Antibody Fv design against a Ner DNA-binding protein from Methylobrevis pamukkalensis

The starting design was an antibody Fv whose heavy and light chains sat together over a helix and the adjoining loops of the target, a Ner winged helix-turn-helix DNA-binding domain-containing protein from Methylobrevis pamukkalensis (possibly just one domain of it). All structures and outcomes here came from computational prediction, and none from an assay.

Target sequence: MVDMQTKTLTPQIPEKPAERRAWIKFQLELRGTTFTGLAAELGVTLQAVSNTAFGRPNNRVEARLAQEIGVPQAALFSEHFDSNGQRIRALSARRRHVTPSTPTHNVEFPEAC

Starting design: VH: QVQLKQSDAELVKPGASVKISCKASGYSFTHFFMHWVKQKPEQGLDWIGYIGFKDGTTKYNEKFKDKVTLTADKSSSTASMHLNSLTSEDSAVYFCKRRYRGLDYWGQGTTLTVSS VL: DILMTQSHKFMSTSVGDRVSITCKASQDVGNFVAWYQQKPGRSPKVLIYSANQRQTGVPDRFTGSGSGTDFTLTISNVQSEDLTDYFCQQDLQLPLTFGVGTKLELK

Backbone model:
């Protein structure tokens, strides 16, 4: 895929989680499916699909949503990938506690793929 | 596997109403949308609208909103399109379409002929 | 409404040739364009989605390209069964809109 196609897609995918989830839901409806339908096909809960569309890391559900809409997964959920296209490890992003001194950066570690 | 079977061709008089049905079969859930498309001879395709089986949610192309009413019956897995006040401009082939497991499935088409 | 324009209603080609069918959107649609093939008396069949992604089961002689407003379906090594109708469609927003089609004919 050429870089120009990726740049063209970015302005059309909302960056804010709630807006992106609504947009994903709309794109699925245009194509004739739903979060519930995809959840049943994947063997996961509706909540899992909806939360993933909101931005919760879930590689399998993300890939399916991207496939249904017809966009690259890294374009749809760009916050889960680094500049090399490697997936950022979800475990690092899920730490519950933050030391008082400086939890100042997002998790940008490359995913092992 | 998944099949969409549409009702038979119709020959009707101007001013009448008609119902075109589309029955889904195969192993599927009712959590999907059925799309409808119109095709006149030697012309392109016109998207008519869609309907969801779960709650009857509909969207219509503005050009068809006064001509077409979409309905869906979960228990029979059947979507129907009702066209009113038929004219010769309504003569066309009508398709239903759905998506299942990443693939598009189309009905075989229903030919509507409006003739005096 | 987004108008999808296919400038050539008919195109002549020969078996074994390469042919390119064009489609222009009236406004920027990103990569949200699909290409359909339709044989006489049959329902449409999607060939390409997202401008350049082949649908499962579609031969690799079909390739899609373009983004924004200008899109192309290229058929390399044309086969006799490819001599039929092709439509582009935008699926960015409602109403969904199609080009009027391009019919490939034997030269």
């Amino acid at each position: 895929m050429v870089d120009m196609q990726t740049k063209t897609l970015t302005p059309q995918i909302p960056e804010k989680p709630a807006e992106r989830r609504a947009w994903i839901k709309f794109q699925l409806e245009l194509r004739g499916t739903t979060f519930t339908g995809l959840a049943a096909e994947l063997g996961v809960t509706l909540q899992a699909v909806s939360n993933t569309a909101f931005g919760r890391p879930n590689n399998r559900v993300e890939a399916r949503l991207a496939q249904e809409i017809g966009v690259p997964q890294a374009a749809l959920f760009s916050e889960h990938f680094d500049s090399n296209g490697q997936r950022i490890r979800a475990l690092s992003a899920r730490r519950r506690h933050v030391t008082p001194s400086t939890p100042t950066h997002n998790v940008e570690f490359p995913e092992a793929c | 596997q998944v099949q969409l079977k549409q009702s038979d061709a119709e020959l009707v008089k101007p001013g009448a109403s008609v119902k075109i049905s589309c029955k889904a079969s195969g192993y599927s859930f009712t959590h999907f949308f059925m799309h409808w498309v119109k095709q006149k001879p030697e012309q392109g395709l016109d998207w008519i609208g869609y309907i969801g089986f779960k709650d009857g949610t509909t969207k219509y192309n503005e050009k068809f909103k006064d001509k077409v009413t979409l309905t869906a019956d979960k228990s029979s897995s059947t979507a129907s399109m009702h066209l009113n006040s038929l004219t010769s401009e309504d003569s066309a082939v009508y398709f239903c379409k759905r998506r299942y497991r990443g693939l598009d499935y189309w009905g075989q088409g229903t030919t509507l002929t409006v003739s005096s | 409404d987004i108008l999808m324009t296919q400038s050539h209603k008919f195109m002549s080609t020969s078996v074994g040739d390469r042919v390119s069918i064009t489609c222009k959107a009236s406004q920027d649609v990103g990569n949200f364009v699909a290409w359909y093939q339709q044989k006489p008396g049959r329902s449409p069949k999607v060939l390409i989605y997202s401008a350049n992604q082949r649908q499962t089961g579609v031969p690799d002689r079909f390739t899609g390209s373009g983004s924004g407003t200008d899109f192309t379906l290229t058929i390399s090594n044309v086969q006799s069964e490819d001599l039929t109708d092709y439509f582009c469609q935008q699926d960015l927003q409602l109403p969904l809109t199609f080009g009027v089609g391009t019919k490939l004919e034997l030269k």

Numbering is sequential along each chain and follows no antibody scheme. Binder residues are labelled heavy or light, and all others belong to the target.

Heavy H31 and heavy F33 lay along the target's G32–T36 stretch. On the preceding helix, heavy Y50 hydrogen-bonded to E29, while heavy H35, light L94 and light L96 surrounded L30. Light F32 rested against W23 and V71. Salt bridges joined light D91 to R31 and heavy R99 to E68.

The first candidate, light G30→A/F32→Y, was predicted to bind worse than the start and was dropped. In CDR-L1, light G30 had only grazed T8 and Q12, while light F32 covered nonpolar W23 and V71. The variant could not be placed with confidence, so neither the added methyl nor the added hydroxyl could be singled out.

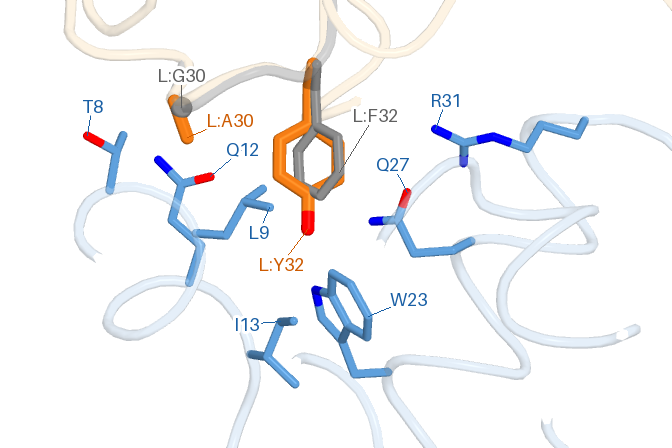
Light G30→A/F32→Y laid onto the earlier pose near T8, Q12 and W23, with old side chains in gray, new ones in orange and target residues in blue. Only one of the repeated predictions is pictured each time, with dashes for its possible hydrogen bonds; some don't hold up in repeat predictions, and the text doesn't count them.

With heavy G102→L in place, the binder was predicted to outbind the starting design by far, and it became the running best. This CDR-H3 glycine had hardly reached E68, whereas leucine packed against R64, Q67 and E68. Those residues are polar at their tips but have aliphatic stems, which a leucine probably covers well. The rest of the loop also engaged: heavy R99 reached G32, heavy Y100 met E41, and the heavy R101 backbone hydrogen-bonded to E41.

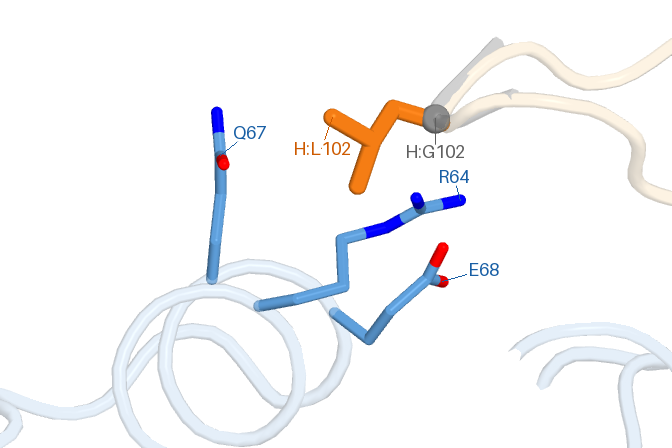
Heavy G102→L with target R64, Q67 and E68.

Against the target, the light F32→W variant performed far worse than the running best in the prediction. Tryptophan kept the phenylalanine's contacts with W23, I69 and V71 and exchanged L9 for P11. Nearby, light L92 gained P11 but lost its backbone hydrogen bond to Q27. The larger ring may have crowded the site and disturbed CDR-L3.

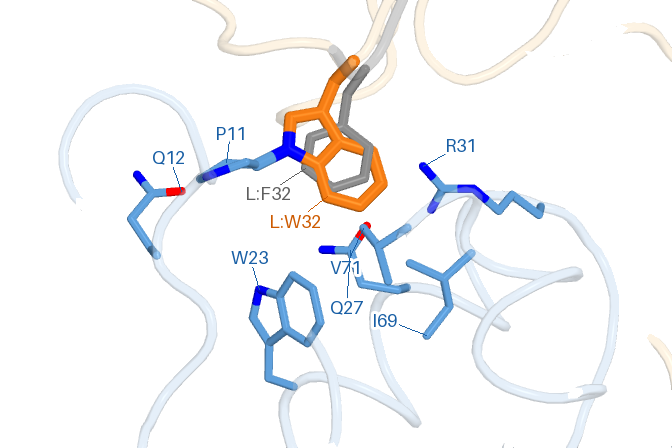
Light F32→W with target P11, W23, Q27, I69 and V71.

Next came heavy H31→G/light D91→H, predicted to be a tighter binder than the running best, and both mutations were carried forward. Glycine in CDR-H1 gave up packing on T36 and G37 but kept the backbone hydrogen bond to T34, which needs no side chain. In CDR-L3, histidine lost the aspartate's salt bridge and backbone hydrogen bond to R31 and only brushed Q27, L30 and R31. Heavy K97 and light S50 gained hydrogen bonds to the backbones of R31 and I69 respectively, while heavy H35 lost one to L30. These trades did not clearly explain the gain, but the salt bridge was evidently dispensable.

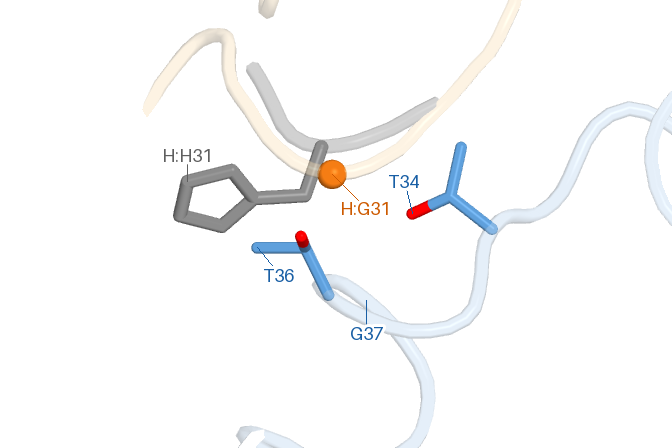
Heavy H31→G with target T34, T36 and G37.

The modelled interaction between the target and the heavy R101→Y/light F32→Y variant suffered badly. Heavy Y101 kept the arginine's contacts with E41 and added F109 and P110. Light Y32 stayed on P11, W23 and V71 but left Q27 and I69. Heavy K97 lost its bond to R31, and heavy H35 regained its bond to L30. A hydroxyl may suit the largely nonpolar patch under light 32 poorly, although removing the arginine's charge beside E41 could also have mattered.

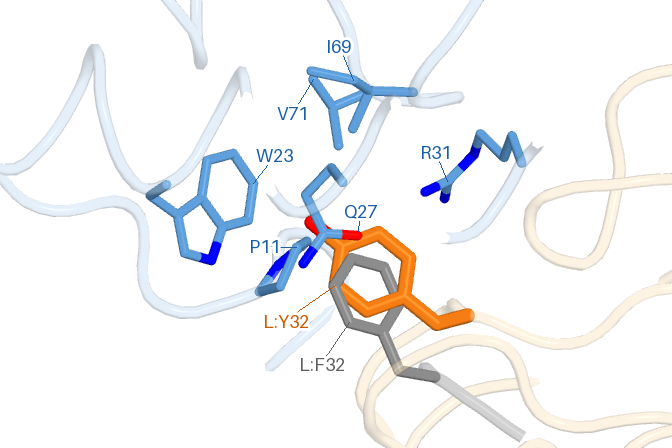
Light F32→Y with target P11, W23, Q27, I69 and V71.

The heavy G31→L/R99→K variant was predicted to bind far worse and was set aside. Heavy G31 had held T34 through its backbone, and heavy R99 had paired with E68 while lying against G32 and the like-charged R31. No reliable pose emerged. Lysine keeps the charge but lacks arginine's flat, multiply bonding tip, a possible cause that could not be separated from the leucine.

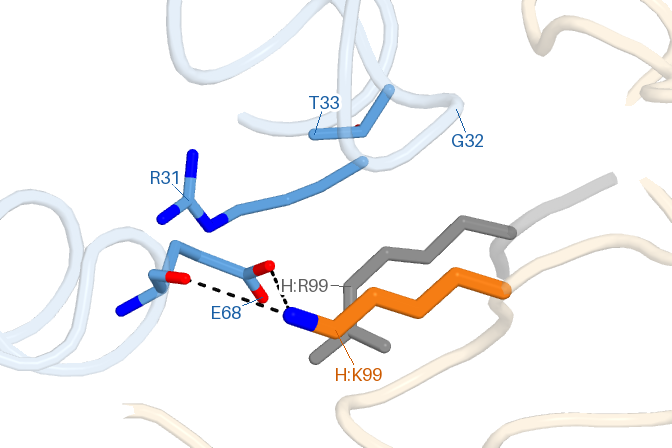
Heavy R99→K with target R31, G32, T33 and E68.

With heavy Y100→F/L102→I in place, the binder was expected to underperform the running best by a wide margin. Heavy Y100 had lain against E41, and heavy L102 against R64, Q67 and E68. Losing a hydroxyl and moving a branch closer to the backbone look like conservative changes, yet together they left the binder's placement uncertain.

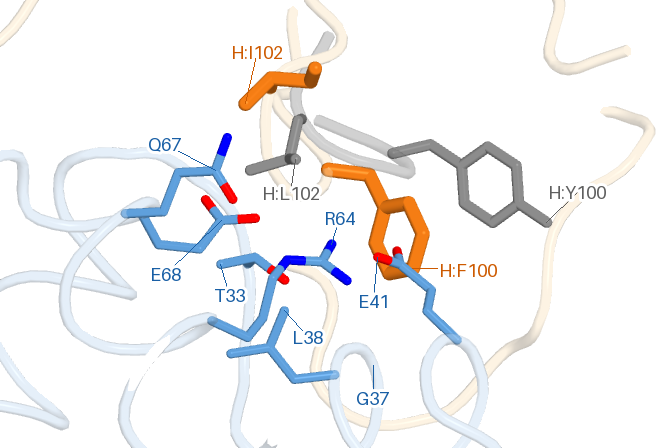
Heavy Y100→F/L102→I laid onto the earlier pose near E41, R64, Q67 and E68.

The heavy L102→I/light F32→N variant also performed far worse than the running best in the prediction. Again there was no trustworthy pose. Small, polar asparagine would struggle to replace a ring spanning P11, W23, Q27, I69 and V71. Isoleucine at heavy 102 had now appeared in two such variants, which cast suspicion on its shape, though it was never tested alone.

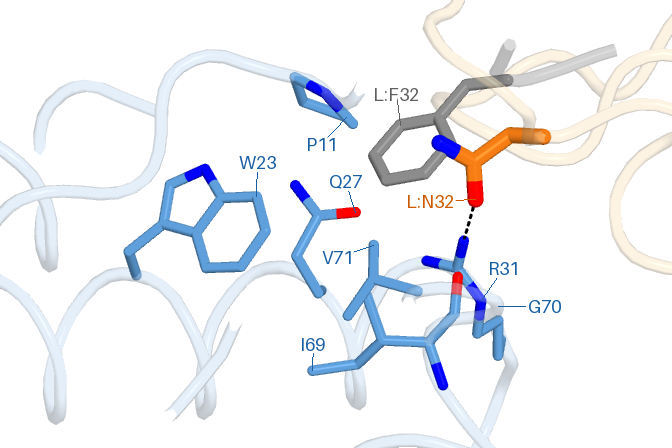
Light F32→N with target P11, W23, Q27, I69 and V71.

Light Y49→V/L94→V gave a looser predicted binder than the running best. Light Y49, a framework residue, had touched R31 and G70 and hydrogen-bonded to the Q67 backbone, whereas valine made no lasting contact. Light V94 in CDR-L3 kept F26 but lost L30. The pose shifted: heavy Y50 and heavy K59 moved onto F26 and heavy Y100 onto G32, while heavy G31 and heavy F33 lost their backbone bonds to T34 and G32. Shortening both side chains probably removed support that kept CDR-H1 aligned.

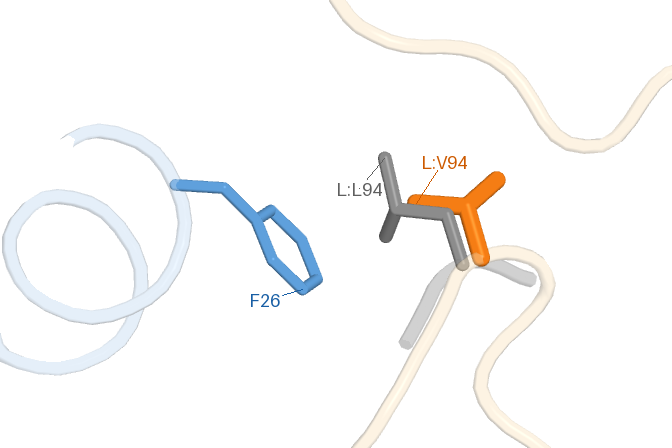
Light L94→V with target F26, the old binder laid onto the new pose.

For heavy F32→H/R99→K, the computed interaction suffered greatly. Heavy F32 in CDR-H1 had only skimmed G32, T33 and T34, while histidine packed on T33 and hydrogen-bonded to E41. Heavy K99 kept the E68 salt bridge and added a bond to that residue's backbone, but left G32 and remained close to positive R31. Heavy K97 lost its bond to R31, and heavy L102 lost R64. As the second large loss involving this lysine, it suggested that arginine's shape mattered as well as its charge.

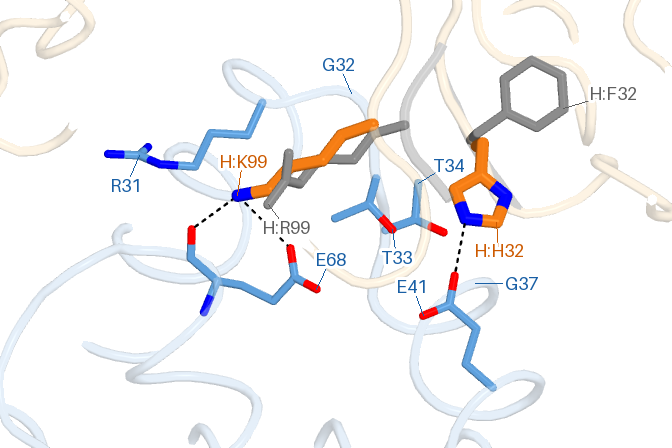
Heavy F32→H/R99→K with target R31, G32, T33, E41 and E68.

The heavy F33→Y/Y50→R variant was predicted to bind better and was kept as the running best. Heavy Y33 preserved the phenylalanine's packing on E29, G32 and T34 and its backbone bond to G32. In CDR-H2, arginine replaced a neutral hydrogen bond to E29 with a salt bridge. Heavy K59 formed another to E29, and light N31 touched L9. Positive charge around this glutamate was the likeliest benefit, although neither mutation was isolated.

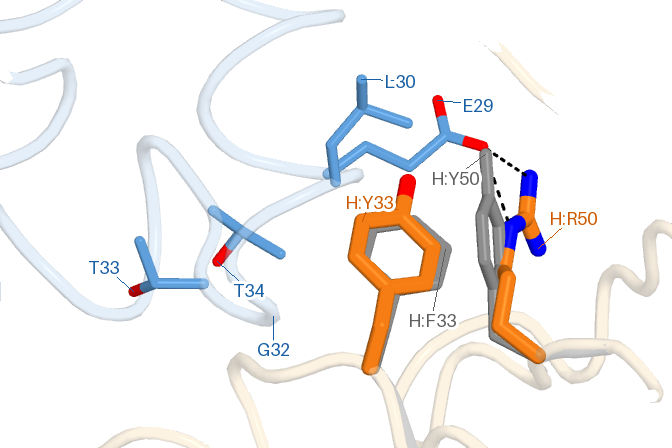
Heavy F33→Y/Y50→R with target E29, G32 and T34.

With heavy F29→W/light S50→L in place, the modelled binder fell far short of the running best. Heavy 29 made no persistent target contact with either ring. In CDR-L2, light S50 had hydrogen-bonded to the backbones of I69 and G70, whereas leucine could only pack on G70. Light N31 also lost L9. Exposed backbone probably suits a small polar partner, though tryptophan might also have distorted CDR-H1 from within.

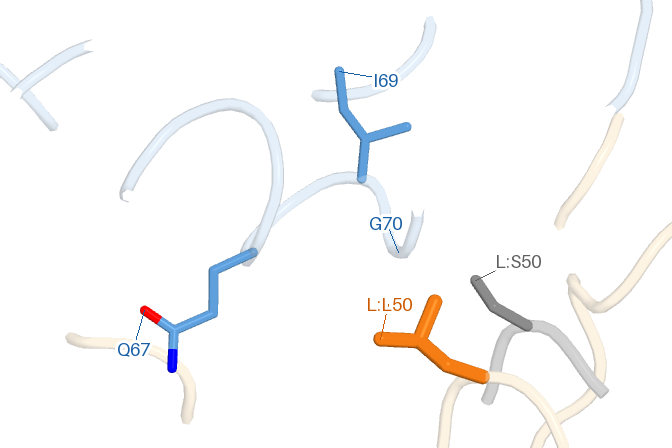
Light S50→L with target Q67, I69 and G70.

Against the target, the light Q93→Y/L94→F variant was predicted to perform on par with the running best, and it was not kept. Light 93 stayed at the fringe of F26 and L30. Light F94 retained both of those contacts and added E29, while heavy K59 stopped packing on E29. This edge seemed to accept larger rings without rewarding them.

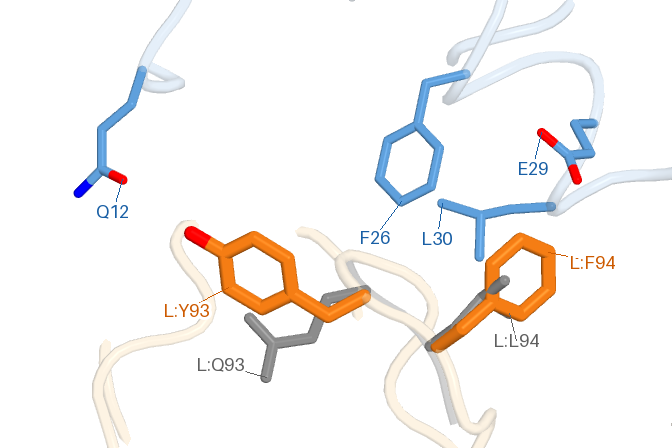
Light Q93→Y/L94→F with target F26, E29 and L30.

The next candidate was heavy G31→V/R101→Y, expected to be a much looser binder than the running best. Heavy G31 and heavy R101 had made backbone hydrogen bonds to T34 and E41 respectively, and the variant had no dependable pose. A branched residue at heavy 31 or tyrosine at heavy 101 may have disfavored the loop shapes needed. Both kinds of change had appeared in earlier losses, always with a second mutation.

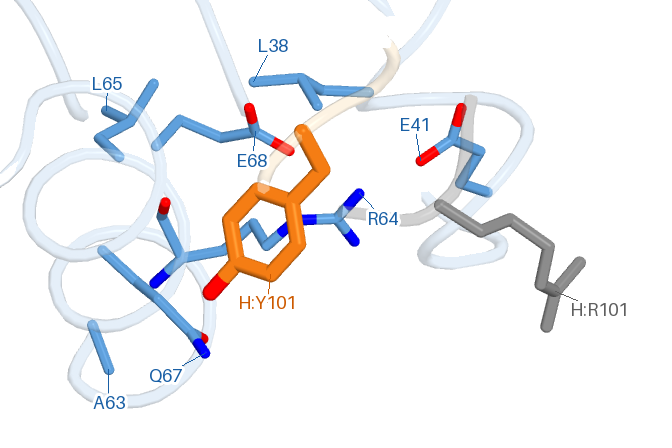
Heavy R101→Y laid onto the earlier pose near L38, E41, R64 and E68.

The predicted interaction between the target and the heavy F32→Y/K54→E variant benefited, making it the running best. Where phenylalanine had made only glancing contact, heavy Y32 packed on T33 and G37 and hydrogen-bonded to E41. Heavy E54 in CDR-H2 kept the lysine's hydrogen bond to T36 and added packing there. Heavy G31 gained a backbone-to-backbone bond with T34, heavy Y33 reached T33, and light N31 bonded to the G70 backbone, though light Y49 left G70. Histidine at heavy 32 had also reached E41, so the closer fit along T33–G37 may have counted as much as that bond.

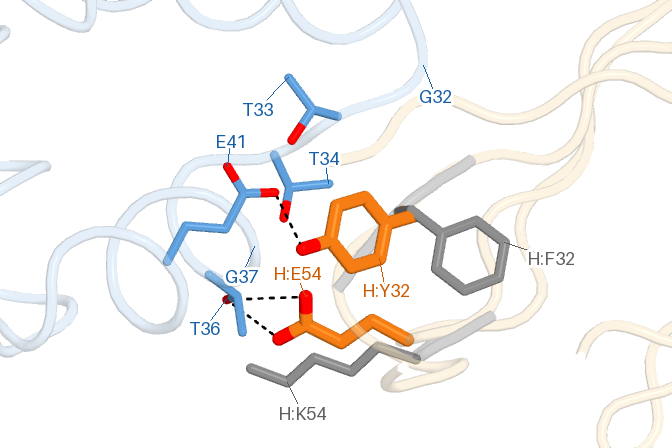
Heavy F32→Y/K54→E with target T33, T34, T36, G37 and E41.

The light T56→S variant brought no predicted gain or loss and was not carried forward. Neither residue at this CDR-L2 position held a consistent target contact, so the missing methyl probably mattered little. Light Y49 regained contacts with Q67 and G70 without changing the outcome.

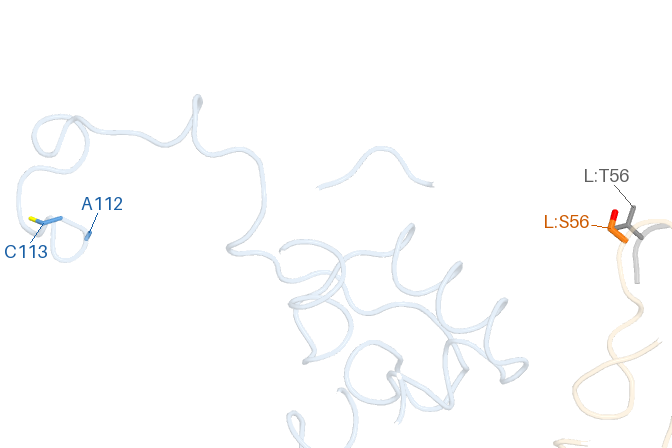
Light T56→S with target A112 and C113.

With heavy H35→N/R50→N in place, the binder was predicted to underperform the running best. Heavy H35 had hydrogen-bonded to the E29 backbone and packed on L30, whereas asparagine merely grazed G32. Heavy N50 reduced the E29 salt bridge to a hydrogen bond, and light H91 lost its packing on R31. The shorter, neutral pair probably gripped the end of this helix less well.

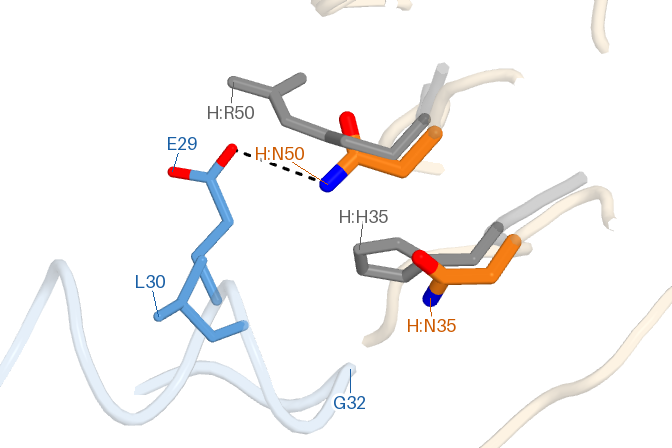
Heavy H35→N/R50→N with target E29, L30 and G32.

The best design overall carried heavy H31→G/F32→Y/F33→Y/Y50→R/K54→E/G102→L and light D91→H. It was predicted to bind far better than the start, with a confidently modelled interface in which light H91 now hydrogen-bonded to R31.

Final design: VH: QVQLKQSDAELVKPGASVKISCKASGYSFTGYYMHWVKQKPEQGLDWIGRIGFEDGTTKYNEKFKDKVTLTADKSSSTASMHLNSLTSEDSAVYFCKRRYRLLDYWGQGTTLTVSS VL: DILMTQSHKFMSTSVGDRVSITCKASQDVGNFVAWYQQKPGRSPKVLIYSANQRQTGVPDRFTGSGSGTDFTLTISNVQSEDLTDYFCQQHLQLPLTFGVGTKLELK

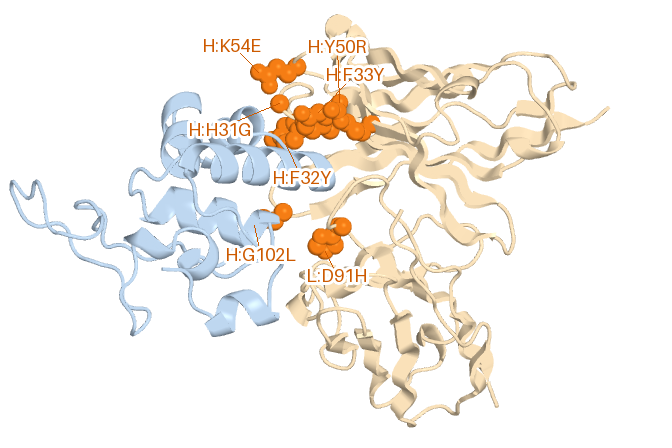
The whole final complex, with the target in pale blue, the binder in pale orange and side chains that differ from the start as orange spheres.

For this target, the predictions favored leucine at heavy 102 against R64, Q67 and E68, the only improvement traced to a single mutation. They also favored arginine at heavy 99 for E68, and positive residues at heavy 50 and 59 for E29. Along G32–G37, the preferred arrangement was glycine at heavy 31 and tyrosines at heavy 32 and 33, combining backbone hydrogen bonds with ring packing, plus glutamate at heavy 54 beside T36. Heavy Y32, Y100 and R101 met E41. The nonpolar W23/I69/V71 patch suited phenylalanine at light 32. F26 and L30 suited leucine or phenylalanine at light 94, with heavy H35 and light L96 also covering L30. R31 did not need an acidic partner at light 91.

The clearest thing to avoid in the predictions was tryptophan at light 32. Other warnings came only from paired mutations and are less certain: tyrosine or asparagine at light 32, lysine at heavy 99, tyrosine at heavy 101, isoleucine at heavy 102, leucine or valine at heavy 31, leucine at light 50, and shorter side chains at heavy 35, heavy 50, light 49 or light 94.